# Nanobody substitutions against hydroxymethylglutaryl-CoA reductase

The target is hydroxymethylglutaryl-CoA reductase from Chloroflexota, possibly a single domain of it.

Target sequence: MKIPGFILKRLYVKSSLRRVPGGFQFQLRNSLGSGYAKRVLPLKIDAFTVLPGKTSFEVDGKSTNFEDVDESTPFTLGMNKTTTIRCEYNDLSSGLHTIEMSFEVAGLGILSFNFSDFIE

Starting nanobody, numbered sequentially along the chain: EVQLVESGGGLVQPGGSLRLSCAASGSISSIEHMAWYRQAPGKGRELVAGINDEDYTVYADSVKGRFTISRDNAKNTLYLQMNSLRPEDTAVYYCAFAIEDYARDKITLYWGQGTLVTVSS

A model of the two together, with the target as the first chain:
Amino acid sequence: MKIPGFILKRLYVKSSLRRVPGGFQFQLRNSLGSGYAKRVLPLKIDAFTVLPGKTSFEVDGKSTNFEDVDESTPFTLGMNKTTTIRCEYNDLSSGLHTIEMSFEVAGLGILSFNFSDFIE
Amino acid sequence: EVQLVESGGGLVQPGGSLRLSCAASGSISSIEHMAWYRQAPGKGRELVAGINDEDYTVYADSVKGRFTISRDNAKNTLYLQMNSLRPEDTAVYYCAFAIEDYARDKITLYWGQGTLVTVSS
């Protein structure tokens, strides 16, 4: 079964994209249902791929790099938990940007969504 | 299939005001973001102001307090009220609409052709 990208786009917390020291961050909030990913693919920003060692997620104060995600250390979005995605990428100009997130879920394959938002 | 037409540019003295308009026509589904960008001679294009479908706004620091972005949903029209204009505001101003493309599961960014604003004494 495939989940459409526009449904997965609801994970994105609107207006959460912002600059931070060393790059940018945005937030996800799972209201769709329980699940885990055994692999998170590198982020794409305006169709450019960011190295997986430069991207991490944080939930409940614990940070994990995308490159460290596997079956024993999965990417899991707890129901109604806010997850912060932090990316070490400084070349983001002010204005509208599109981010694509992709992850591999056992039994479902690779799921993807994208969103666009302003960054100051 | 979507066309954006800017208007309201012109020549104005420092301290003056202009109001830019951008009307969208064509097959318009869901507009998520609307923005004004500008490009001065010899410079890159920069964000001036943006507004989303929930009326959240952003402004470049150089225009805060002087420019106001607004929209009219019924007319698919974007506005920029520019007050207290300065010579450094001289640029070609472009509107941009980010519109949902449900068939491709992505957002497509449409640009207008630009309208020239010249601020000179």

All structures and binding effects here are computed rather than measured, and they may be mistaken.

## Round 1

Q: In the nanobody's CDR2, Gly50 grazes target Phe118, and Glu54 forms a salt bridge with target Lys14. What does Gly50→Ser/Glu54→Val do?

A: Predicted affinity falls sharply, and no reliable pose emerges. Valine cannot pair with lysine's charge, and serine may crowd position 50, so either could be responsible. The starting sequence remains the working design.

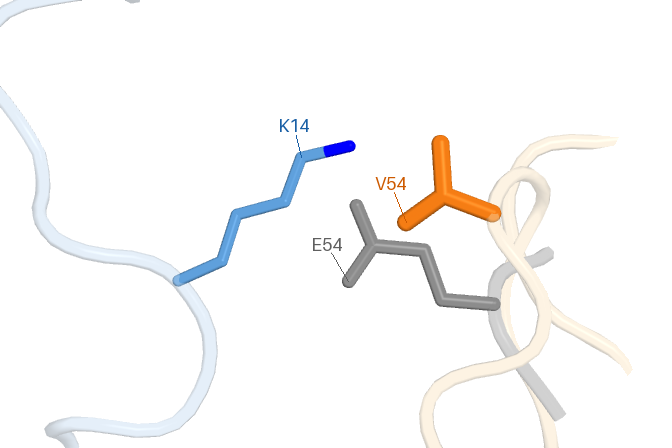
Glu54→Val beside Lys14, with the old side chain gray, the new one orange and the target blue. Dashes in these pictures mark polar contacts in a single prediction; the text counts only contacts that most of the models share.

## Round 2

Q: Binder Tyr56 brushes target Ser15, Val58 rests against Phe118 and Glu120, and Asp105 in CDR3 hydrogen-bonds to the backbone of Gly5 and Phe6. How does Tyr56→Asn/Val58→His/Asp105→Ile fare?

A: It is strongly disfavored by the calculation and is dropped. The model cannot place the nanobody with confidence. Isoleucine's side chain cannot make aspartate's hydrogen bonds, a plausible cause, though three residues change together.

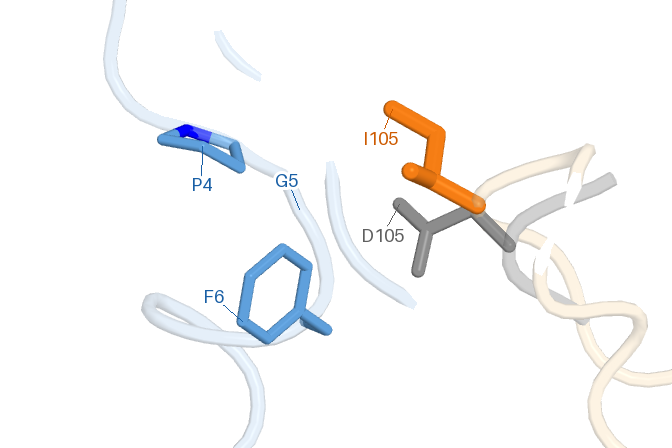
Asp105→Ile with target Pro4, Gly5 and Phe6.

## Round 3

Q: In CDR3, Lys106 lightly touches target Asn114, while Ile107 skims Lys9, Asn114 and Ser116. What follows from Lys106→Arg/Ile107→Val?

A: Predicted affinity rises, and this becomes the working design. Arg106 still only grazes Asn114, and Val107 only Ser116, but binder His33 gains a hydrogen bond to target Asp117. The direct contacts do not explain the gain; the loop may simply settle better.

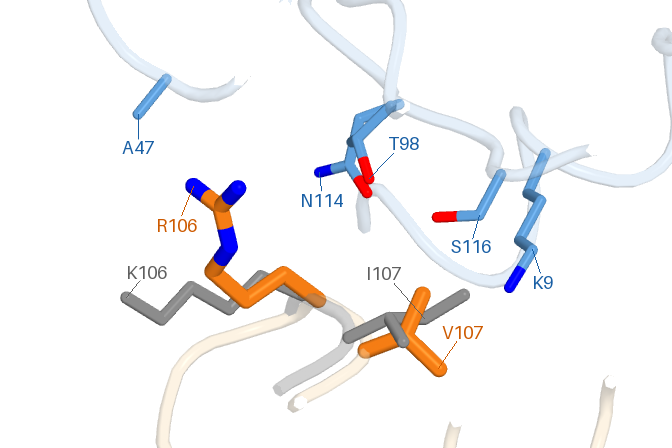
Ile107→Val and Lys106→Arg with target Lys9, Thr98, Asn114 and Ser116.

## Round 4

Q: Binder Glu54 pairs with target Lys14, and Tyr59 sits at the edge of target Glu120. What is the effect of Glu54→Phe/Tyr59→His?

A: The predicted effect is strongly negative, so neither is kept. Phe54 lies against Lys14 without a salt bridge, and His59 has no lasting target contact. As in round 1, the lost charge pair is a suspect but is not tested alone.

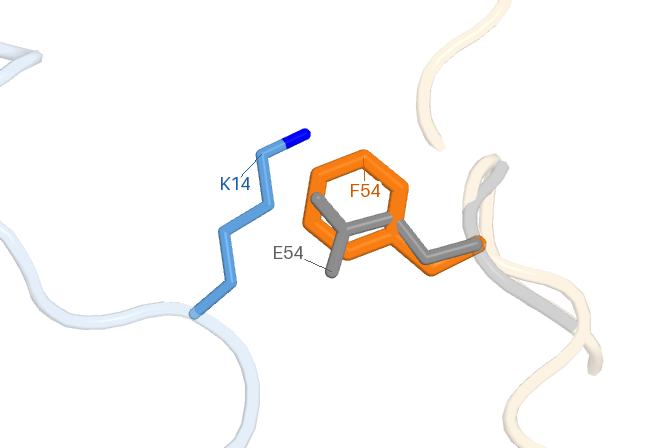
Glu54→Phe next to target Lys14.

## Round 5

Q: Binder Glu100, in CDR3, forms a salt bridge with Lys9 on a target helix. What happens with Glu100→Gln?

A: Predicted affinity is essentially unchanged, and the working design stands. Gln100 hydrogen-bonds to Lys9, while binder His33 loses its packing against Ser116. A negative charge appears dispensable at this position.

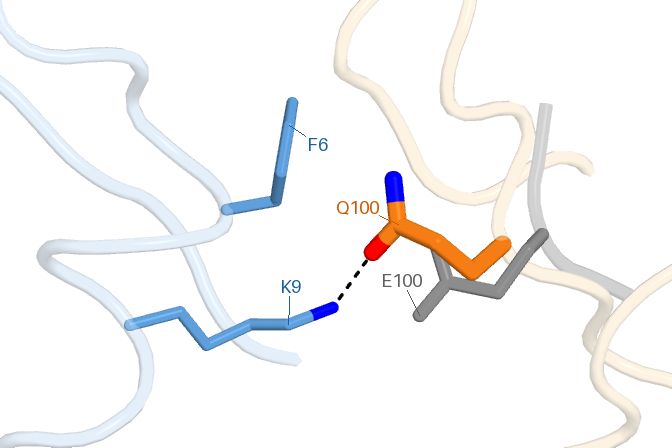
Glu100→Gln with target Phe6 and Lys9.

## Round 6

Q: Ser30 in CDR1 has no stable target contact, and binder Val107 just reaches target Ser116. Does Ser30→Ile/Val107→Pro matter?

A: The predicted effect is about neutral, and the pair is set aside. Ile30 stays off the target, and Pro107 still grazes Ser116. Binder Glu100 loses its salt bridge to Lys9, again suggesting that this bridge contributes little.

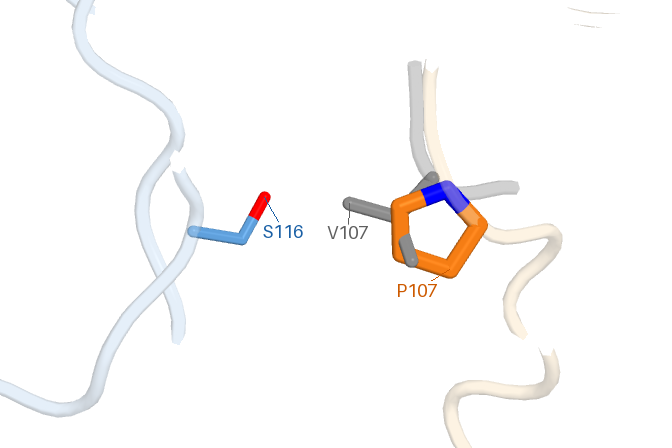
Val107→Pro near target Ser116.

## Round 7

Q: The working design still pairs its Glu100 with target Lys9. How does Glu100→Phe compare?

A: It is favored by the calculation and carried forward. Phe100 packs against target Phe6 and Lys9, probably because a ring suits both an aromatic neighbor and lysine's hydrocarbon stem.

Nearby, binder Asp105 now contacts Pro4, Arg106 forms a salt bridge with the target's own Glu100, and Val107 makes a backbone hydrogen bond to Asn114. Binder Asn52 and Tyr56 lose contacts with Ser15.

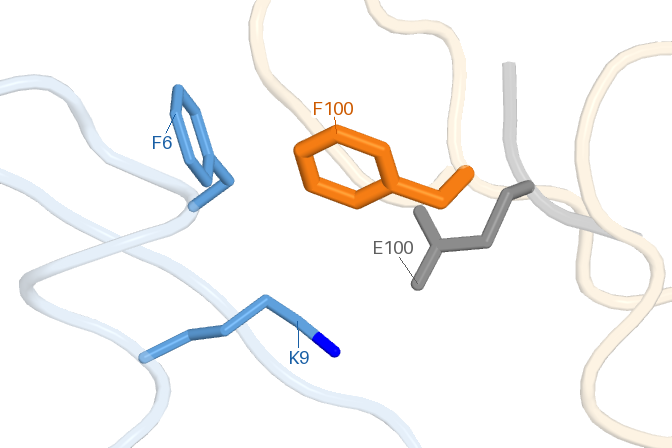
Glu100→Phe with target Phe6 and Lys9.

## Round 8

Q: In CDR2, Ile51 is in slight contact with target Phe118, and Val58 packs against it. What comes of Ile51→Leu/Val58→Thr?

A: Predicted affinity holds about level, and neither is adopted. Leu51 remains marginal, while Thr58 trades packing on Phe118 for a hydrogen bond to target Glu120. The two interactions may be of similar worth.

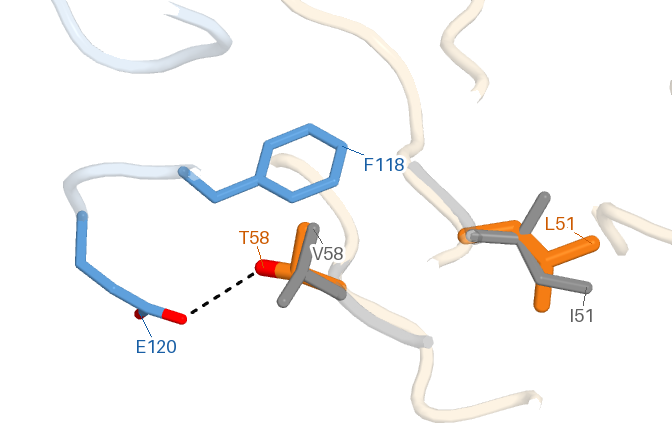
Val58→Thr and Ile51→Leu with target Phe118 and Glu120.

## Round 9

Q: Binder Gly50 lies just within reach of target Phe118, and Phe100 covers Phe6 and Lys9. What does Gly50→Phe/Phe100→Leu bring?

A: Predicted affinity is much lower, so the working design stays. Phe50 packs against Leu96 and Phe118, but binder His33 loses Phe118 and Leu47 loses Ser94. Leu100 keeps only Phe6. Bulk at 50 may disturb its neighbors, and leucine may cover the helix less well.

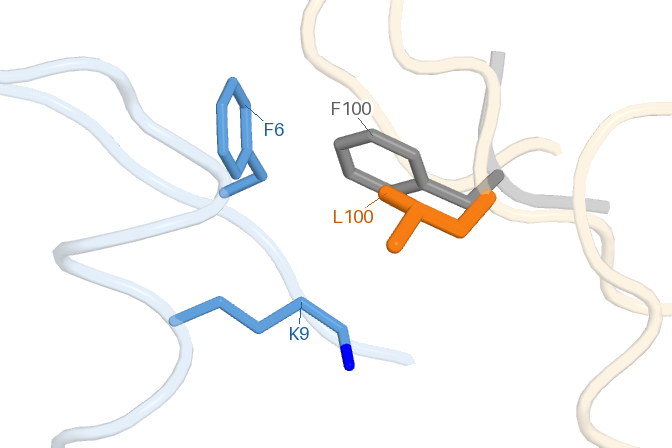
Phe100→Leu with target Phe6 and Lys9.

## Round 10

Q: Binder Phe100 rests on target Phe6 and Lys9, while Asp105 contacts Pro4 and bonds to the backbone of Gly5 and Phe6. How is Phe100→Leu/Asp105→Leu judged?

A: The pair is computed to be highly unfavorable and is discarded. No dependable pose is found. Aspartate probably caps the start of the helix by accepting bonds from exposed backbone NH groups, which leucine cannot do. Losing the ring at 100 may also contribute.

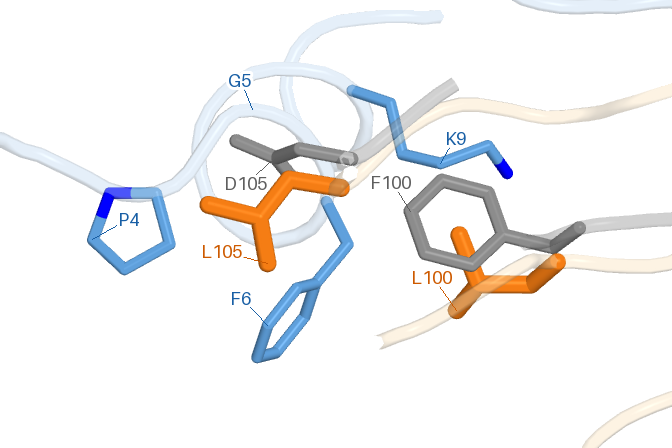
Asp105→Leu and Phe100→Leu with target Pro4, Gly5, Phe6 and Lys9.

## Round 11

Q: His33 in CDR1 contacts target Leu96, Asp117 and Phe118 and hydrogen-bonds to Ser116. In CDR3, Ala98 touches Leu96, and Val107 bonds through its backbone to Asn114. What about His33→Trp/Ala98→Val/Val107→Ser?

A: Predicted affinity drops steeply, and none is retained. The binding pose becomes uncertain. Two larger side chains beside Leu96 may overfill the middle of the interface, though no single substitution can be blamed.

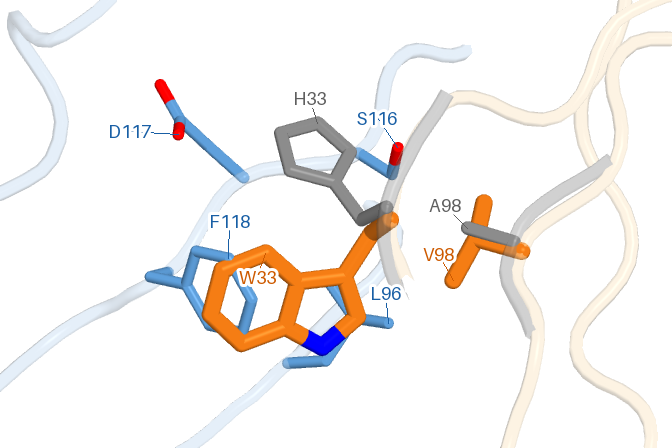
His33→Trp and Ala98→Val, overlaid on the earlier design's pose, with target Leu96, Ser116, Asp117 and Phe118.

## Round 12

Q: Tyr56 in CDR2 now has no persistent target contact. What does Tyr56→Arg change?

A: The calculation shows no clear preference, and tyrosine stays. Arg56 only brushes target Ser15, and CDR3 gains some contacts while losing others. The new charge finds no partner, which may explain the flat result.

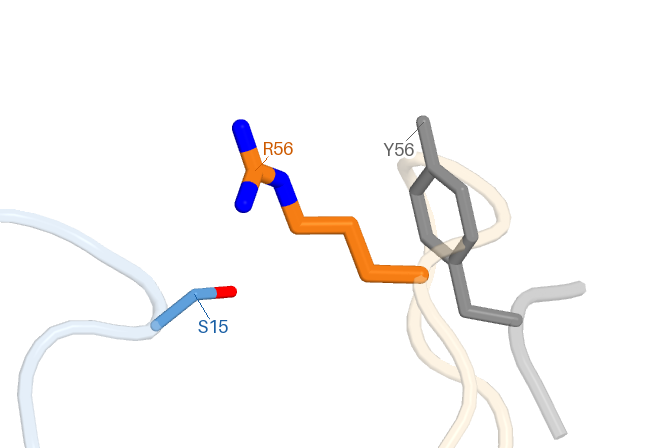
Tyr56→Arg near target Ser15.

## Round 13

Q: Met34 in CDR1 makes glancing contact with target Phe118. How does Met34→Gln turn out?

A: Predicted affinity hardly moves, so methionine remains. Gln34 touches Phe118 just as lightly. This side chain usually points into the nanobody's core, so it probably has little direct part in binding.

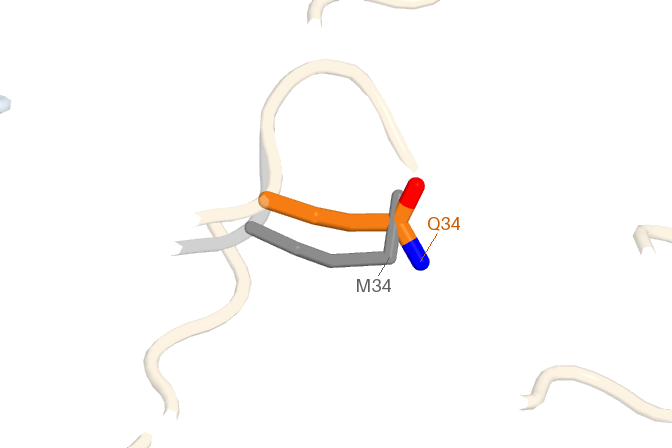
Met34→Gln, with no target residue close enough to be drawn.

## Round 14

Q: Binder Asn52 skims target Lys14 and Phe118, while Tyr56 and Asp101 have no lasting target contacts. What results from Asn52→Ser/Tyr56→Arg/Asp101→Ser?

A: The predicted effect is positive, and all three enter the working design. Arg56 hydrogen-bonds to target Ser15 and forms a salt bridge with Asp117. Ser52 grazes Phe118, and Ser101 stays clear of the target.

Arginine alone made no clear difference in round 12, so one or both serines seem to be needed. Perhaps the smaller residue at 52 lets Arg56 reach Asp117.

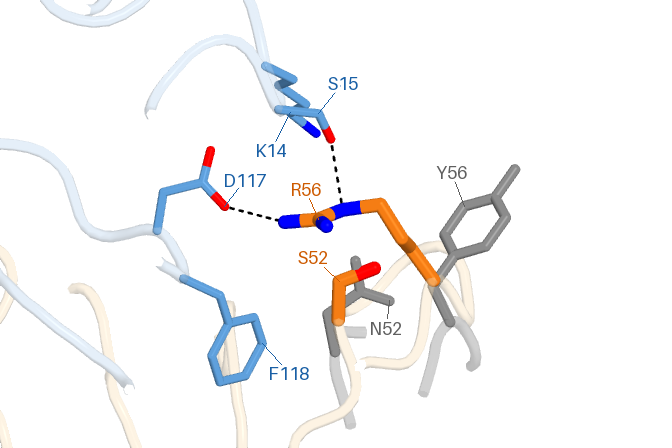
Tyr56→Arg and Asn52→Ser with target Lys14, Ser15, Asp117 and Phe118.

## Round 15

Q: Binder Gly50 borders target Phe118, Tyr102 packs against Phe6, and Arg106 pairs with target Glu100. What is the outcome of Gly50→Asp/Tyr102→Lys/Arg106→Lys?

A: The calculation heavily disfavors the set, and it is dropped. Asp50 presses a charge against Phe118, Lys102 scarcely reaches Phe6, and Lys106 lies against Asn114 without the salt bridge. Binder Glu32 and His33 also lose their hydrogen bonds to Ser116. Any of these changes could be costly.

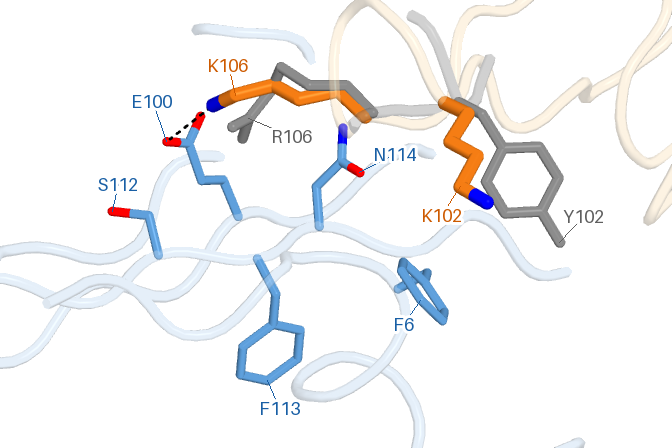
Arg106→Lys and Tyr102→Lys with target Phe6, Glu100, Ser112, Phe113 and Asn114.

## Round 16

Q: Binder Ser52 grazes target Phe118, Glu54 pairs with Lys14, and Val107 packs against Asn114 and bonds to it through the backbone. How does Ser52→Thr/Glu54→Asp/Val107→Leu perform?

A: Predicted affinity is far lower, leaving the working design unchanged. Thr52 packs against Phe118, but the shorter Asp54 loses the salt bridge, and Leu107 gives up Asn114 for faint contacts with Thr98 and Ser116. Binder Glu32 and His33 lose their bonds to Ser116, and Ala98 leaves Leu96. Side-chain length may matter at both 54 and 107.

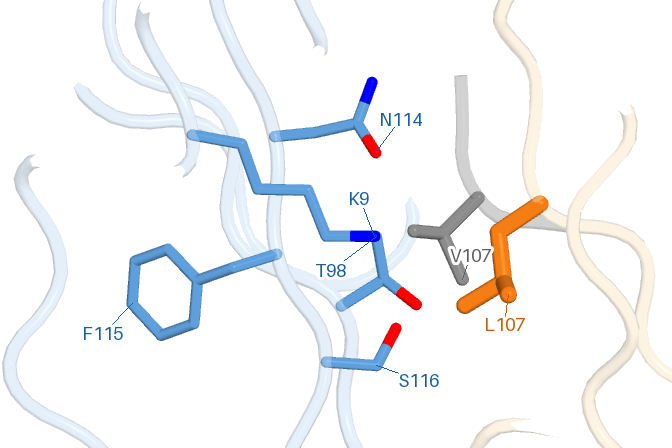
Val107→Leu with target Lys9, Thr98, Asn114, Phe115 and Ser116.

## What the target wants

The best design is the one from round 14, carrying Asn52→Ser/Tyr56→Arg/Glu100→Phe/Asp101→Ser/Lys106→Arg/Ile107→Val. Its predicted affinity is far higher than the starting nanobody's, and its interface is modelled with confidence.

Final sequence: EVQLVESGGGLVQPGGSLRLSCAASGSISSIEHMAWYRQAPGKGRELVAGISDEDRTVYADSVKGRFTISRDNAKNTLYLQMNSLRPEDTAVYYCAFAIFSYARDRVTLYWGQGTLVTVSS

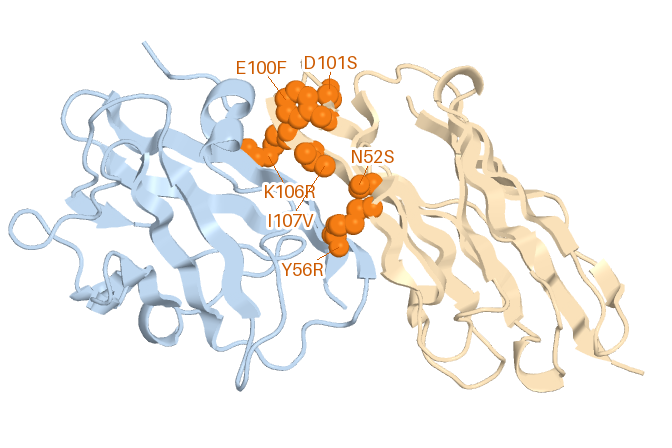
The whole final complex, with the target pale blue, the binder pale orange and side chains that differ from the start as orange spheres.

At the target's helix, the predictions favor an aromatic ring at binder position 100 against Phe6 and Lys9, the only gain traced to a single substitution. Binder Tyr102 adds packing on Phe6, Asp105 bonds to the helix backbone, and Glu32 pairs with Lys9.

On the target's strands, the favored design keeps a close fit around Leu96 and Phe118, using His33, Ala35, Val58, Ala98 and Leu109, with tiny Gly50 alongside. Framework Tyr37 bonds to the Leu96 backbone, and Leu47 covers Ser94 and Gly95. His33 and Glu32 hydrogen-bond to Ser116, while compact Val107 sits against Asn114.

Around this center, the predictions favor long, charged side chains: binder Glu54 for target Lys14, Arg106 for target Glu100, and Arg56, accompanied by Ser52 and Ser101, for target Asp117. The substitutions tried at binder positions 30, 34 and 51, and threonine at 58, appear tolerated without benefit.

The calculations argue against replacing Gly50 or Glu54, putting a hydrophobic residue at 105, trading Phe100 for leucine, or enlarging 33 and 98 together. Each of these is seen only alongside other substitutions, so the individual costs remain uncertain.